Mutational analysis of a nanobody designed against YafQ

The target was the bacterial mRNA interferase YafQ: MLIIQTTKQFEKDYKKIFKSGQKDMEKIKKIMTQLANSEQLEEKHRDHILIGNHIGRRECHIESDWLLIYRFIDEDKIRFERTGSHSELFS

The starting nanobody, numbered sequentially along its chain, was: QVQLVESGGGLVQAGGSLRLSCAASGSSISTYILGWYRQAPGKQREVVATSSPSGDTDYADSVKGRFTISRDNDKNTVDLQMNNLKPEDTADYYCRARDFFGLSDNGDYWGQGTQVTVSS

Co-folded model of the target and the binder:
Amino acid sequence: MLIIQTTKQFEKDYKKIFKSGQKDMEKIKKIMTQLANSEQLEEKHRDHILIGNHIGRRECHIESDWLLIYRFIDEDKIRFERTGSHSELFS
Amino acid sequence: QVQLVESGGGLVQAGGSLRLSCAASGSSISTYILGWYRQAPGKQREVVATSSPSGDTDYADSVKGRFTISRDNDKNTVDLQMNNLKPEDTADYYCRARDFFGLSDNGDYWGQGTQVTVSS
């Protein structure tokens, strides 16, 4: 299992979504656990690398407009960096 | 499951320093919110300092600039450096670990506490 890291902004993003009460947080917990265990996600989550200003980062979809931005660090760690809608993360 | 054991409490003169340590066992605490809490006789337990999984820290106003929380995910520990101690800091001090993301057991764990007495 990879060592999990988070950014300060990810913690804020997570808290905002949790406090909204509008999302099933078990969905993001499941995906984060799968990624930390180096499991390949199902195709519906559209896990892929990001390019351009986000080089080295990966994105997957918890839901169609609920994204998780993360990266692998030093072969033994995973860092979760952002979560939210496409407009929140890329506007 | 996480088990927490505090150490480092004792009697110290006002103006002195103490370092409290909390050792966790059973599971890694890397995804937990870690914290130090205190309870003086006849008062409610209050938060002293917290450290998020990312290492973001927060402090009670009464201890800012005097206390420093530090976590070590590799050693599975969280420490509280207490400087310029005052008689008002006299309390039982408790370590807490709360599963922030619910990635483990959704647990909320407390240690048994360590007594700090600051004499004037």

All structures and binding effects were predicted computationally rather than measured.

The first design carried S54H/L103F. In the starting binder, Ser54 in CDR2 lay against target Thr7 and Glu11 and hydrogen-bonded to the glutamate through both backbone and side chain, while Leu103 in CDR3 touched target Lys29 and Met32. The S54H/L103F mutant was predicted to bind less avidly than the starting sequence, which remained the baseline. It could not be placed reliably on the target. Losing the serine hydroxyl may have weakened the hold on Glu11, but the two mutations were not separated.

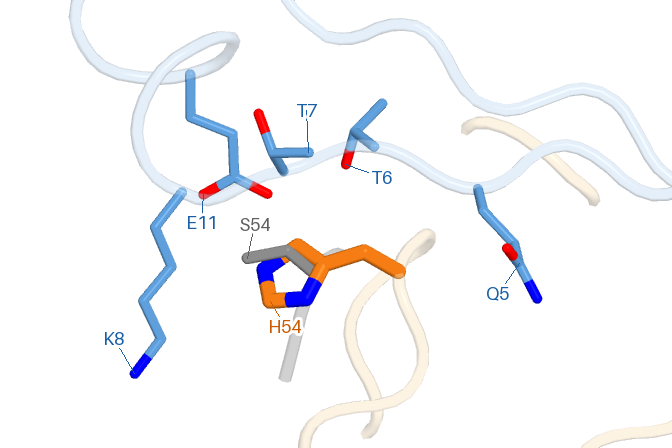
S54H beside target Thr7, Lys8 and Glu11, with the old side chain in gray, the new one in orange and target residues in blue. Only one of the repeated predictions is pictured each time, with dashes for its possible hydrogen bonds; a bond that most other predictions lack is treated as absent in the text.

F100N replaced a CDR3 phenylalanine that rested against Lys15 in a target helix. The F100N variant was computed to lose affinity. Its binding mode was uncertain, but a small polar amide would probably cover the aliphatic stem of the lysine less well than a phenyl ring.

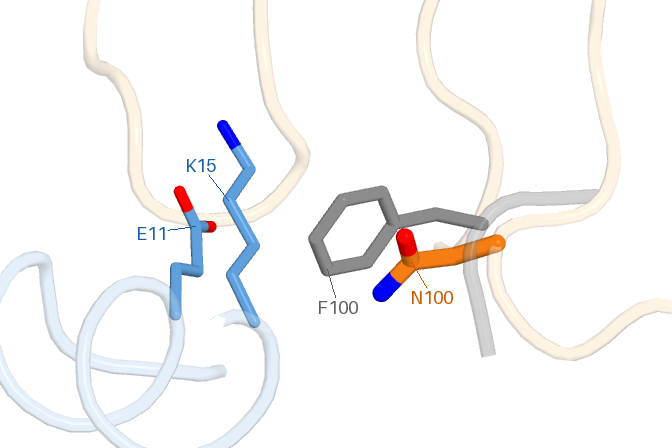
F100N laid onto the baseline pose, with target Glu11 and Lys15.

F100W put a larger aromatic ring at the same contact with target Lys15. Applied to this binder, it yielded a looser predicted binder of YafQ. No dependable pose emerged, although the result suggested that aromatic character was not enough and that ring size or shape also mattered.

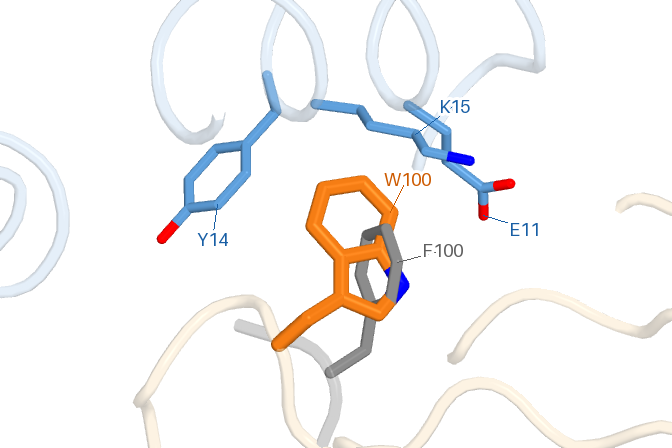
F100W with target Glu11, Tyr14 and Lys15.

S28Y/L103W changed Ser28 in CDR1, which had no persistent target contact, and Leu103, which lay against target Lys29 and Met32. The mutant was expected to bind more avidly than the baseline, and both mutations were carried forward. Tyr28 reached Ile3 on a target strand, while Trp103 kept the leucine's contacts and added a hydrogen bond to target Tyr14. Salt bridges also appeared from binder Asp74 to target Lys77 and from binder Asp105 to target Lys29. Both rings plausibly buried more nonpolar surface, and the indole offered a donor that leucine and phenylalanine lack, but neither mutation could be credited alone.

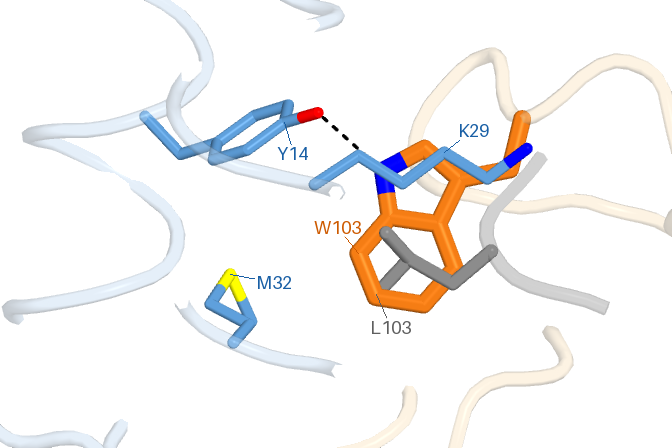
L103W with target Tyr14, Lys29 and Met32, the previous binder laid onto the new pose.

S52I altered a CDR2 serine that hydrogen-bonded to target Glu11. The S52I variant lost much of its predicted affinity, and its position on the target was unresolved. Isoleucine has no hydroxyl, so it probably removed the bond and set nonpolar bulk beside a charged group.

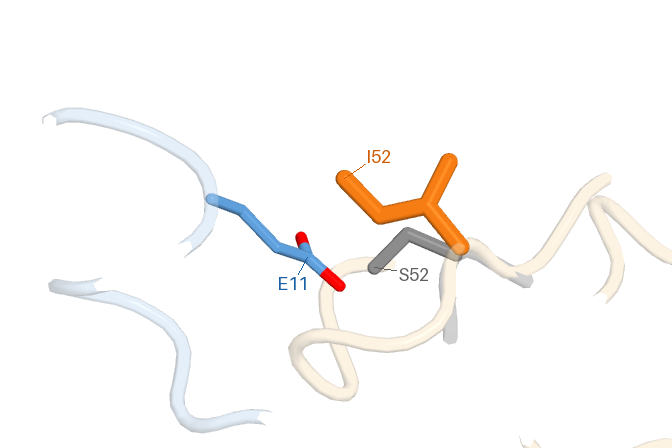
S52I laid onto the baseline pose, with target Glu11.

The next design combined S30R/F100N. In the baseline, Ser30 in CDR1 hydrogen-bonded to the backbone of target Ile4, and Phe100 touched target Glu11 and Lys15, with a hydrogen bond from its own backbone to the lysine. The pair yielded a far looser binder in the calculations, with no trustworthy pose. F100N had already been unfavorable in the starting sequence and probably contributed, while the share of S30R was unknown.

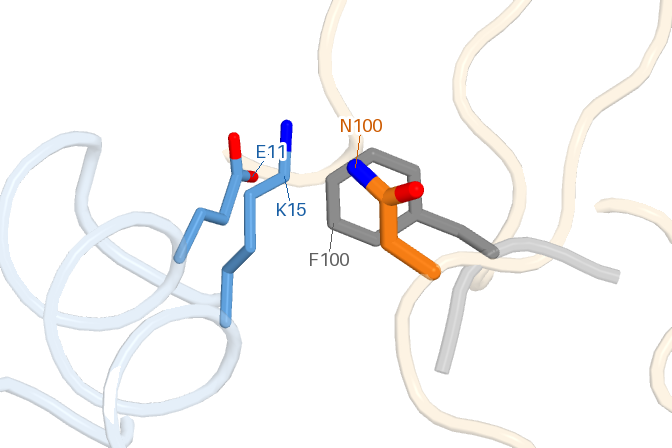
F100N with target Glu11 and Lys15.

F100G removed the side chain that lay across target Glu11 and Lys15. The F100G mutant was predicted to bind far less avidly than the baseline. New contacts could not be assigned. Loss of the ring's packing was a likely cause, and glycine may also have loosened CDR3 next to its other contact residues.

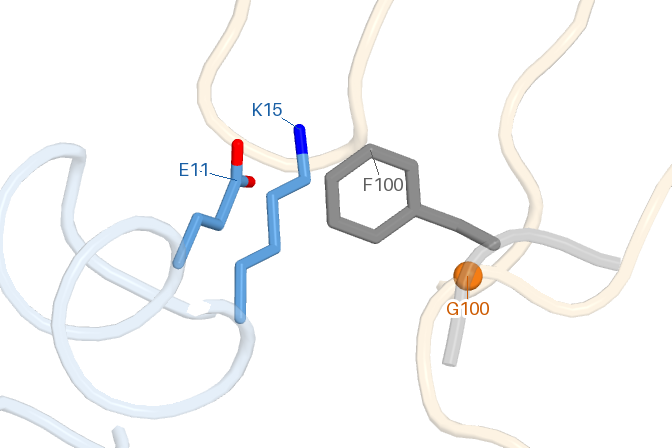
F100G with target Glu11 and Lys15.

F101W enlarged the neighboring CDR3 residue, which sat against target Thr6, Phe10 and Tyr14 and hydrogen-bonded to that tyrosine through its backbone. The F101W variant showed a large loss of computed affinity. Although no reliable complex was obtained, this site between a target strand and helix may suit the shape of a phenyl ring better than that of an indole.

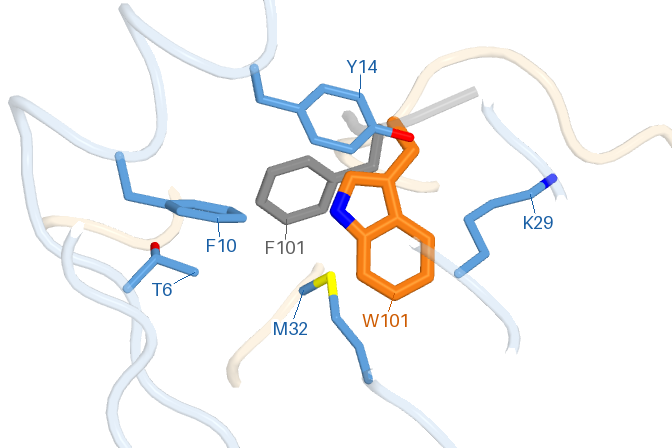
F101W with target Thr6, Phe10, Tyr14, Lys29 and Met32.

S30K placed a long, positively charged side chain where the binder's serine bonded to the backbone of target Ile4. It yielded what was modelled as a much looser binder, without a well-defined pose. A hydrogen bond to the target's main chain requires a close approach, which a short hydroxyl probably allowed more readily than lysine.

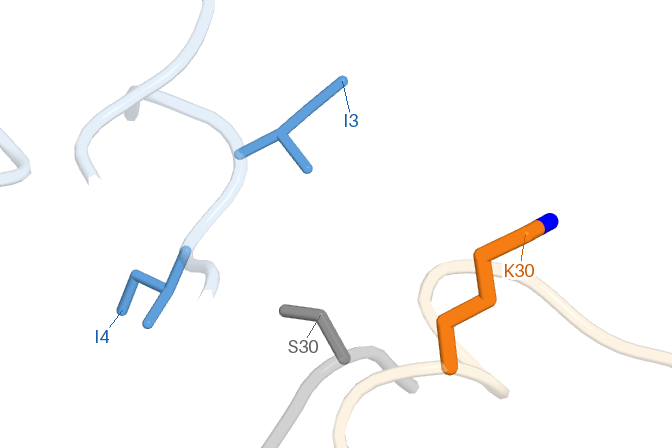
S30K with target Ile3 and Ile4.

S52P/D56E changed two CDR2 residues: Ser52, which bonded to target Glu11, and Asp56, which lay against target Lys8 and formed a salt bridge with it. The mutant was expected to bind far less avidly than the baseline, and its contacts remained undetermined. Proline removed the hydroxyl and may have distorted the loop, whereas glutamate kept the charge but lengthened its reach. Either could have contributed.

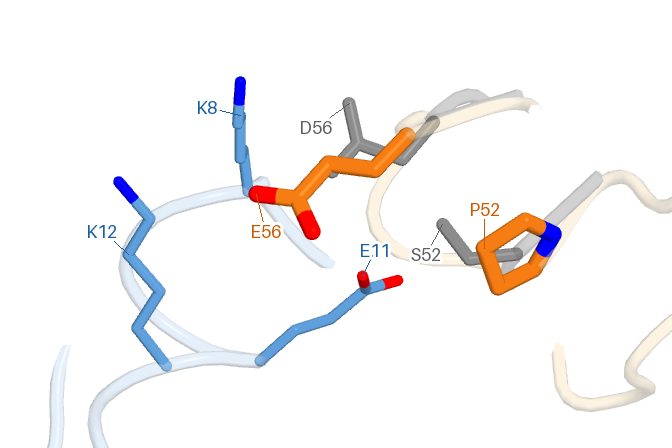
S52P/D56E laid onto the baseline pose, with target Lys8, Glu11 and Lys12.

S52T added a methyl group to the binder serine at position 52, the hydrogen-bond partner of target Glu11. The S52T variant gained predicted affinity and became the baseline. Thr52 kept the bond, consistent with a need for the hydroxyl that isoleucine and proline lacked. No new contact explained the gain, though the branched side chain may have held the hydroxyl in a favorable orientation.

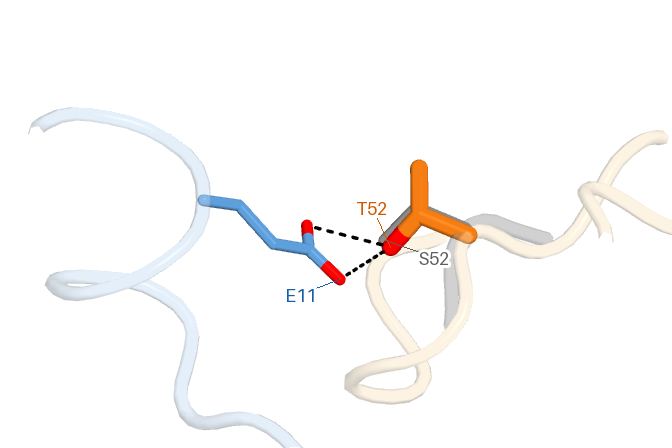
S52T with target Glu11.

F101L substituted an aliphatic side chain for the binder ring that contacted target Thr6, Phe10 and Tyr14. Applied to the new baseline, it yielded a far looser predicted binder. The model did not settle on a credible pose. Leucine is hydrophobic but smaller and not flat, so it probably matched the two aromatic target residues less well.

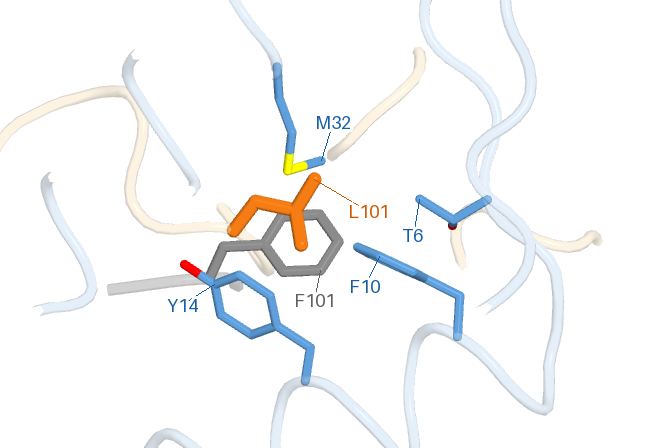
F101L with target Thr6, Phe10, Tyr14 and Met32.

S30D introduced a negative charge at the CDR1 serine bonded to the backbone of target Ile4. The S30D mutant was computed to bind much less avidly than the baseline and could not be positioned with confidence. Because lysine and aspartate both fared poorly, as did the design containing arginine, the position seemed to call for a small neutral hydroxyl rather than a charge of either sign.

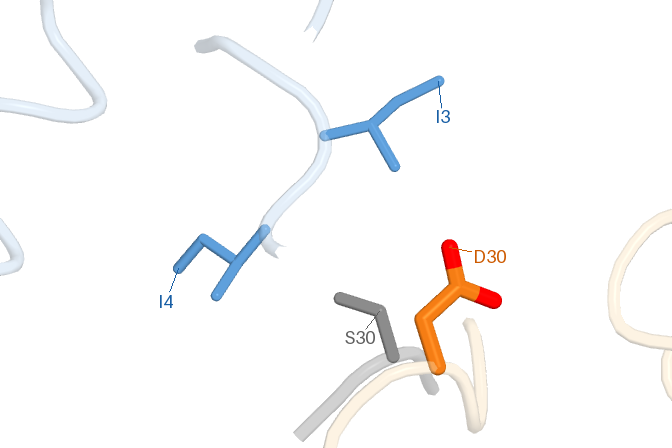
S30D with target Ile3 and Ile4.

I33E made an acidic residue of a CDR1 isoleucine that had no stable contact with the target. The I33E variant was predicted to gain affinity, and the mutation was retained. Glu33 made no stable contact either, but Ser104 in CDR3 now hydrogen-bonded to target Glu26 through both backbone and side chain. The effect was therefore probably indirect, perhaps through a change in how CDR3 sat, although the contacts did not establish a mechanism.

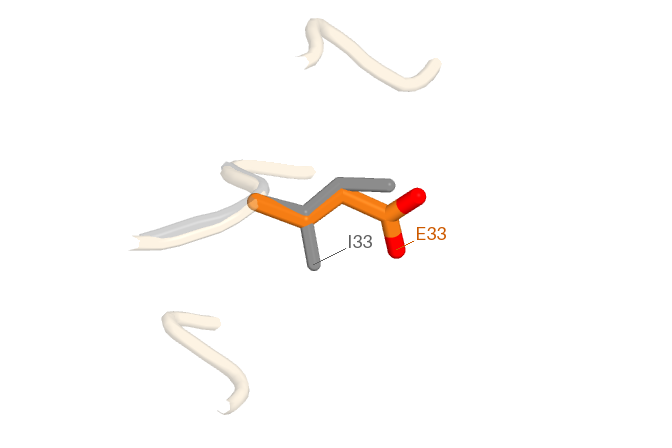
I33E, with no target residue close enough to be drawn.

F101L was then examined in the Glu33 background, where Phe101 still lay against target Thr6, Phe10 and Tyr14. The mutation again yielded a far looser binder in the prediction. Leu101 shifted to touch target Tyr14, Lys15 and Phe18 and lost its backbone hydrogen bond. Binder Trp103 moved onto the vacated Thr6 and Phe10, giving up target Lys29 and Met32, and binder Phe100 lost contact with target Lys15. A new backbone hydrogen bond from binder Gly102 to target Lys29 apparently did not compensate. This rearrangement suggested that Phe101 held the surrounding loop in register.

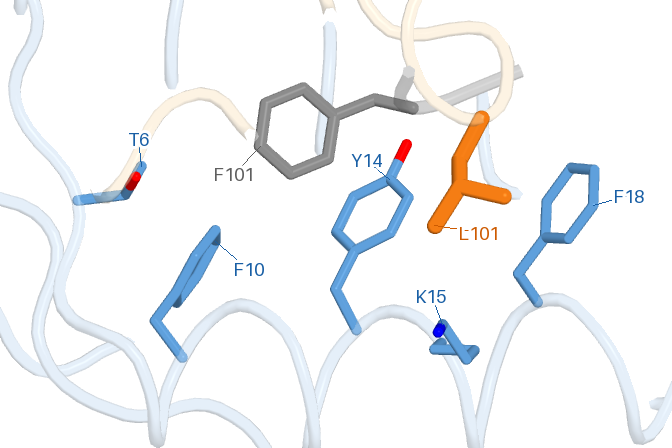
F101L with target Thr6, Phe10, Tyr14, Lys15 and Phe18.

F101W/S104D changed both the CDR3 ring that met target Thr6, Phe10 and Tyr14 and the serine bonded to target Glu26. The mutant was expected to bind far less avidly than the baseline. Trp101 preserved the phenylalanine's contacts and also touched target Glu11, but Asp104 had no lasting target contact. The packing of binder Phe100 on target Lys15 and the salt bridge from binder Asp105 to target Lys29 also disappeared. Repulsion between Asp104 and Glu26 was plausible, but F101W alone had been strongly unfavorable in an earlier background, so the loss could not be assigned to the aspartate.

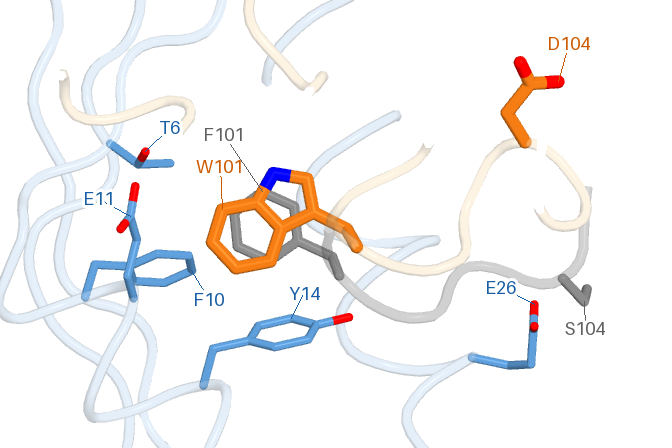
F101W/S104D with target Thr6, Phe10, Glu11, Tyr14 and Glu26.

The best design overall carried S28Y/I33E/S52T/L103W. It was predicted to bind far better than the starting nanobody, and its interface was modelled with moderate confidence. Its sequence was: QVQLVESGGGLVQAGGSLRLSCAASGSYISTYELGWYRQAPGKQREVVATSTPSGDTDYADSVKGRFTISRDNDKNTVDLQMNNLKPEDTADYYCRARDFFGWSDNGDYWGQGTQVTVSS

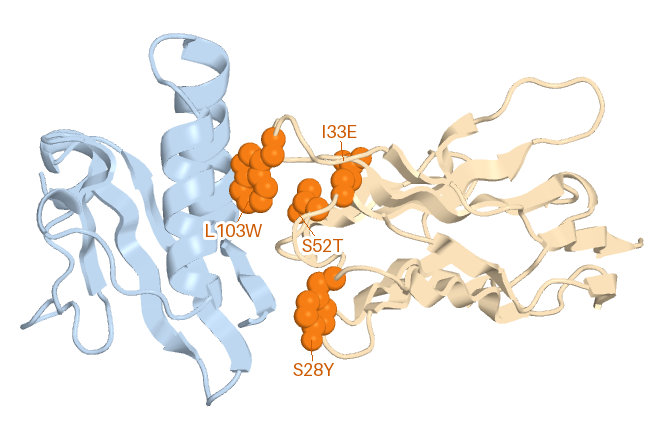
The final complex, with YafQ in pale blue, the nanobody in pale orange and the side chains that differ from the start as orange spheres.

Taken together, the predictions favored an aromatic CDR3 with particular ring sizes. Phenylalanine was preferred at binder position 100, against target Glu11 and Lys15, and at 101, against target Thr6, Phe10 and Tyr14. Tryptophan at 103, spanning target Tyr14, Lys29 and Met32, was favored jointly with tyrosine at 28, on target Ile3.

Around these rings, the predictions favored small hydroxyl residues on the binder: Ser30 for the backbone of target Ile4, and threonine over serine at 52 for target Glu11. Binder Ser54 and Ser104 served target Glu11 and Glu26 in a similar way, although each was changed only alongside another mutation. Binder Asp56, framework Asp74 and Asp105 paired with target Lys8, Lys77 and Lys29, respectively, though Asp74 also lay near the like charge of target Asp76. Glutamate at binder position 33 was favored without a direct contact. The changes to avoid, on these predictions, were larger or smaller residues at 100 and 101, a charge at 30, loss of the hydroxyl at 52 and, less certainly, an acid at 104 facing target Glu26.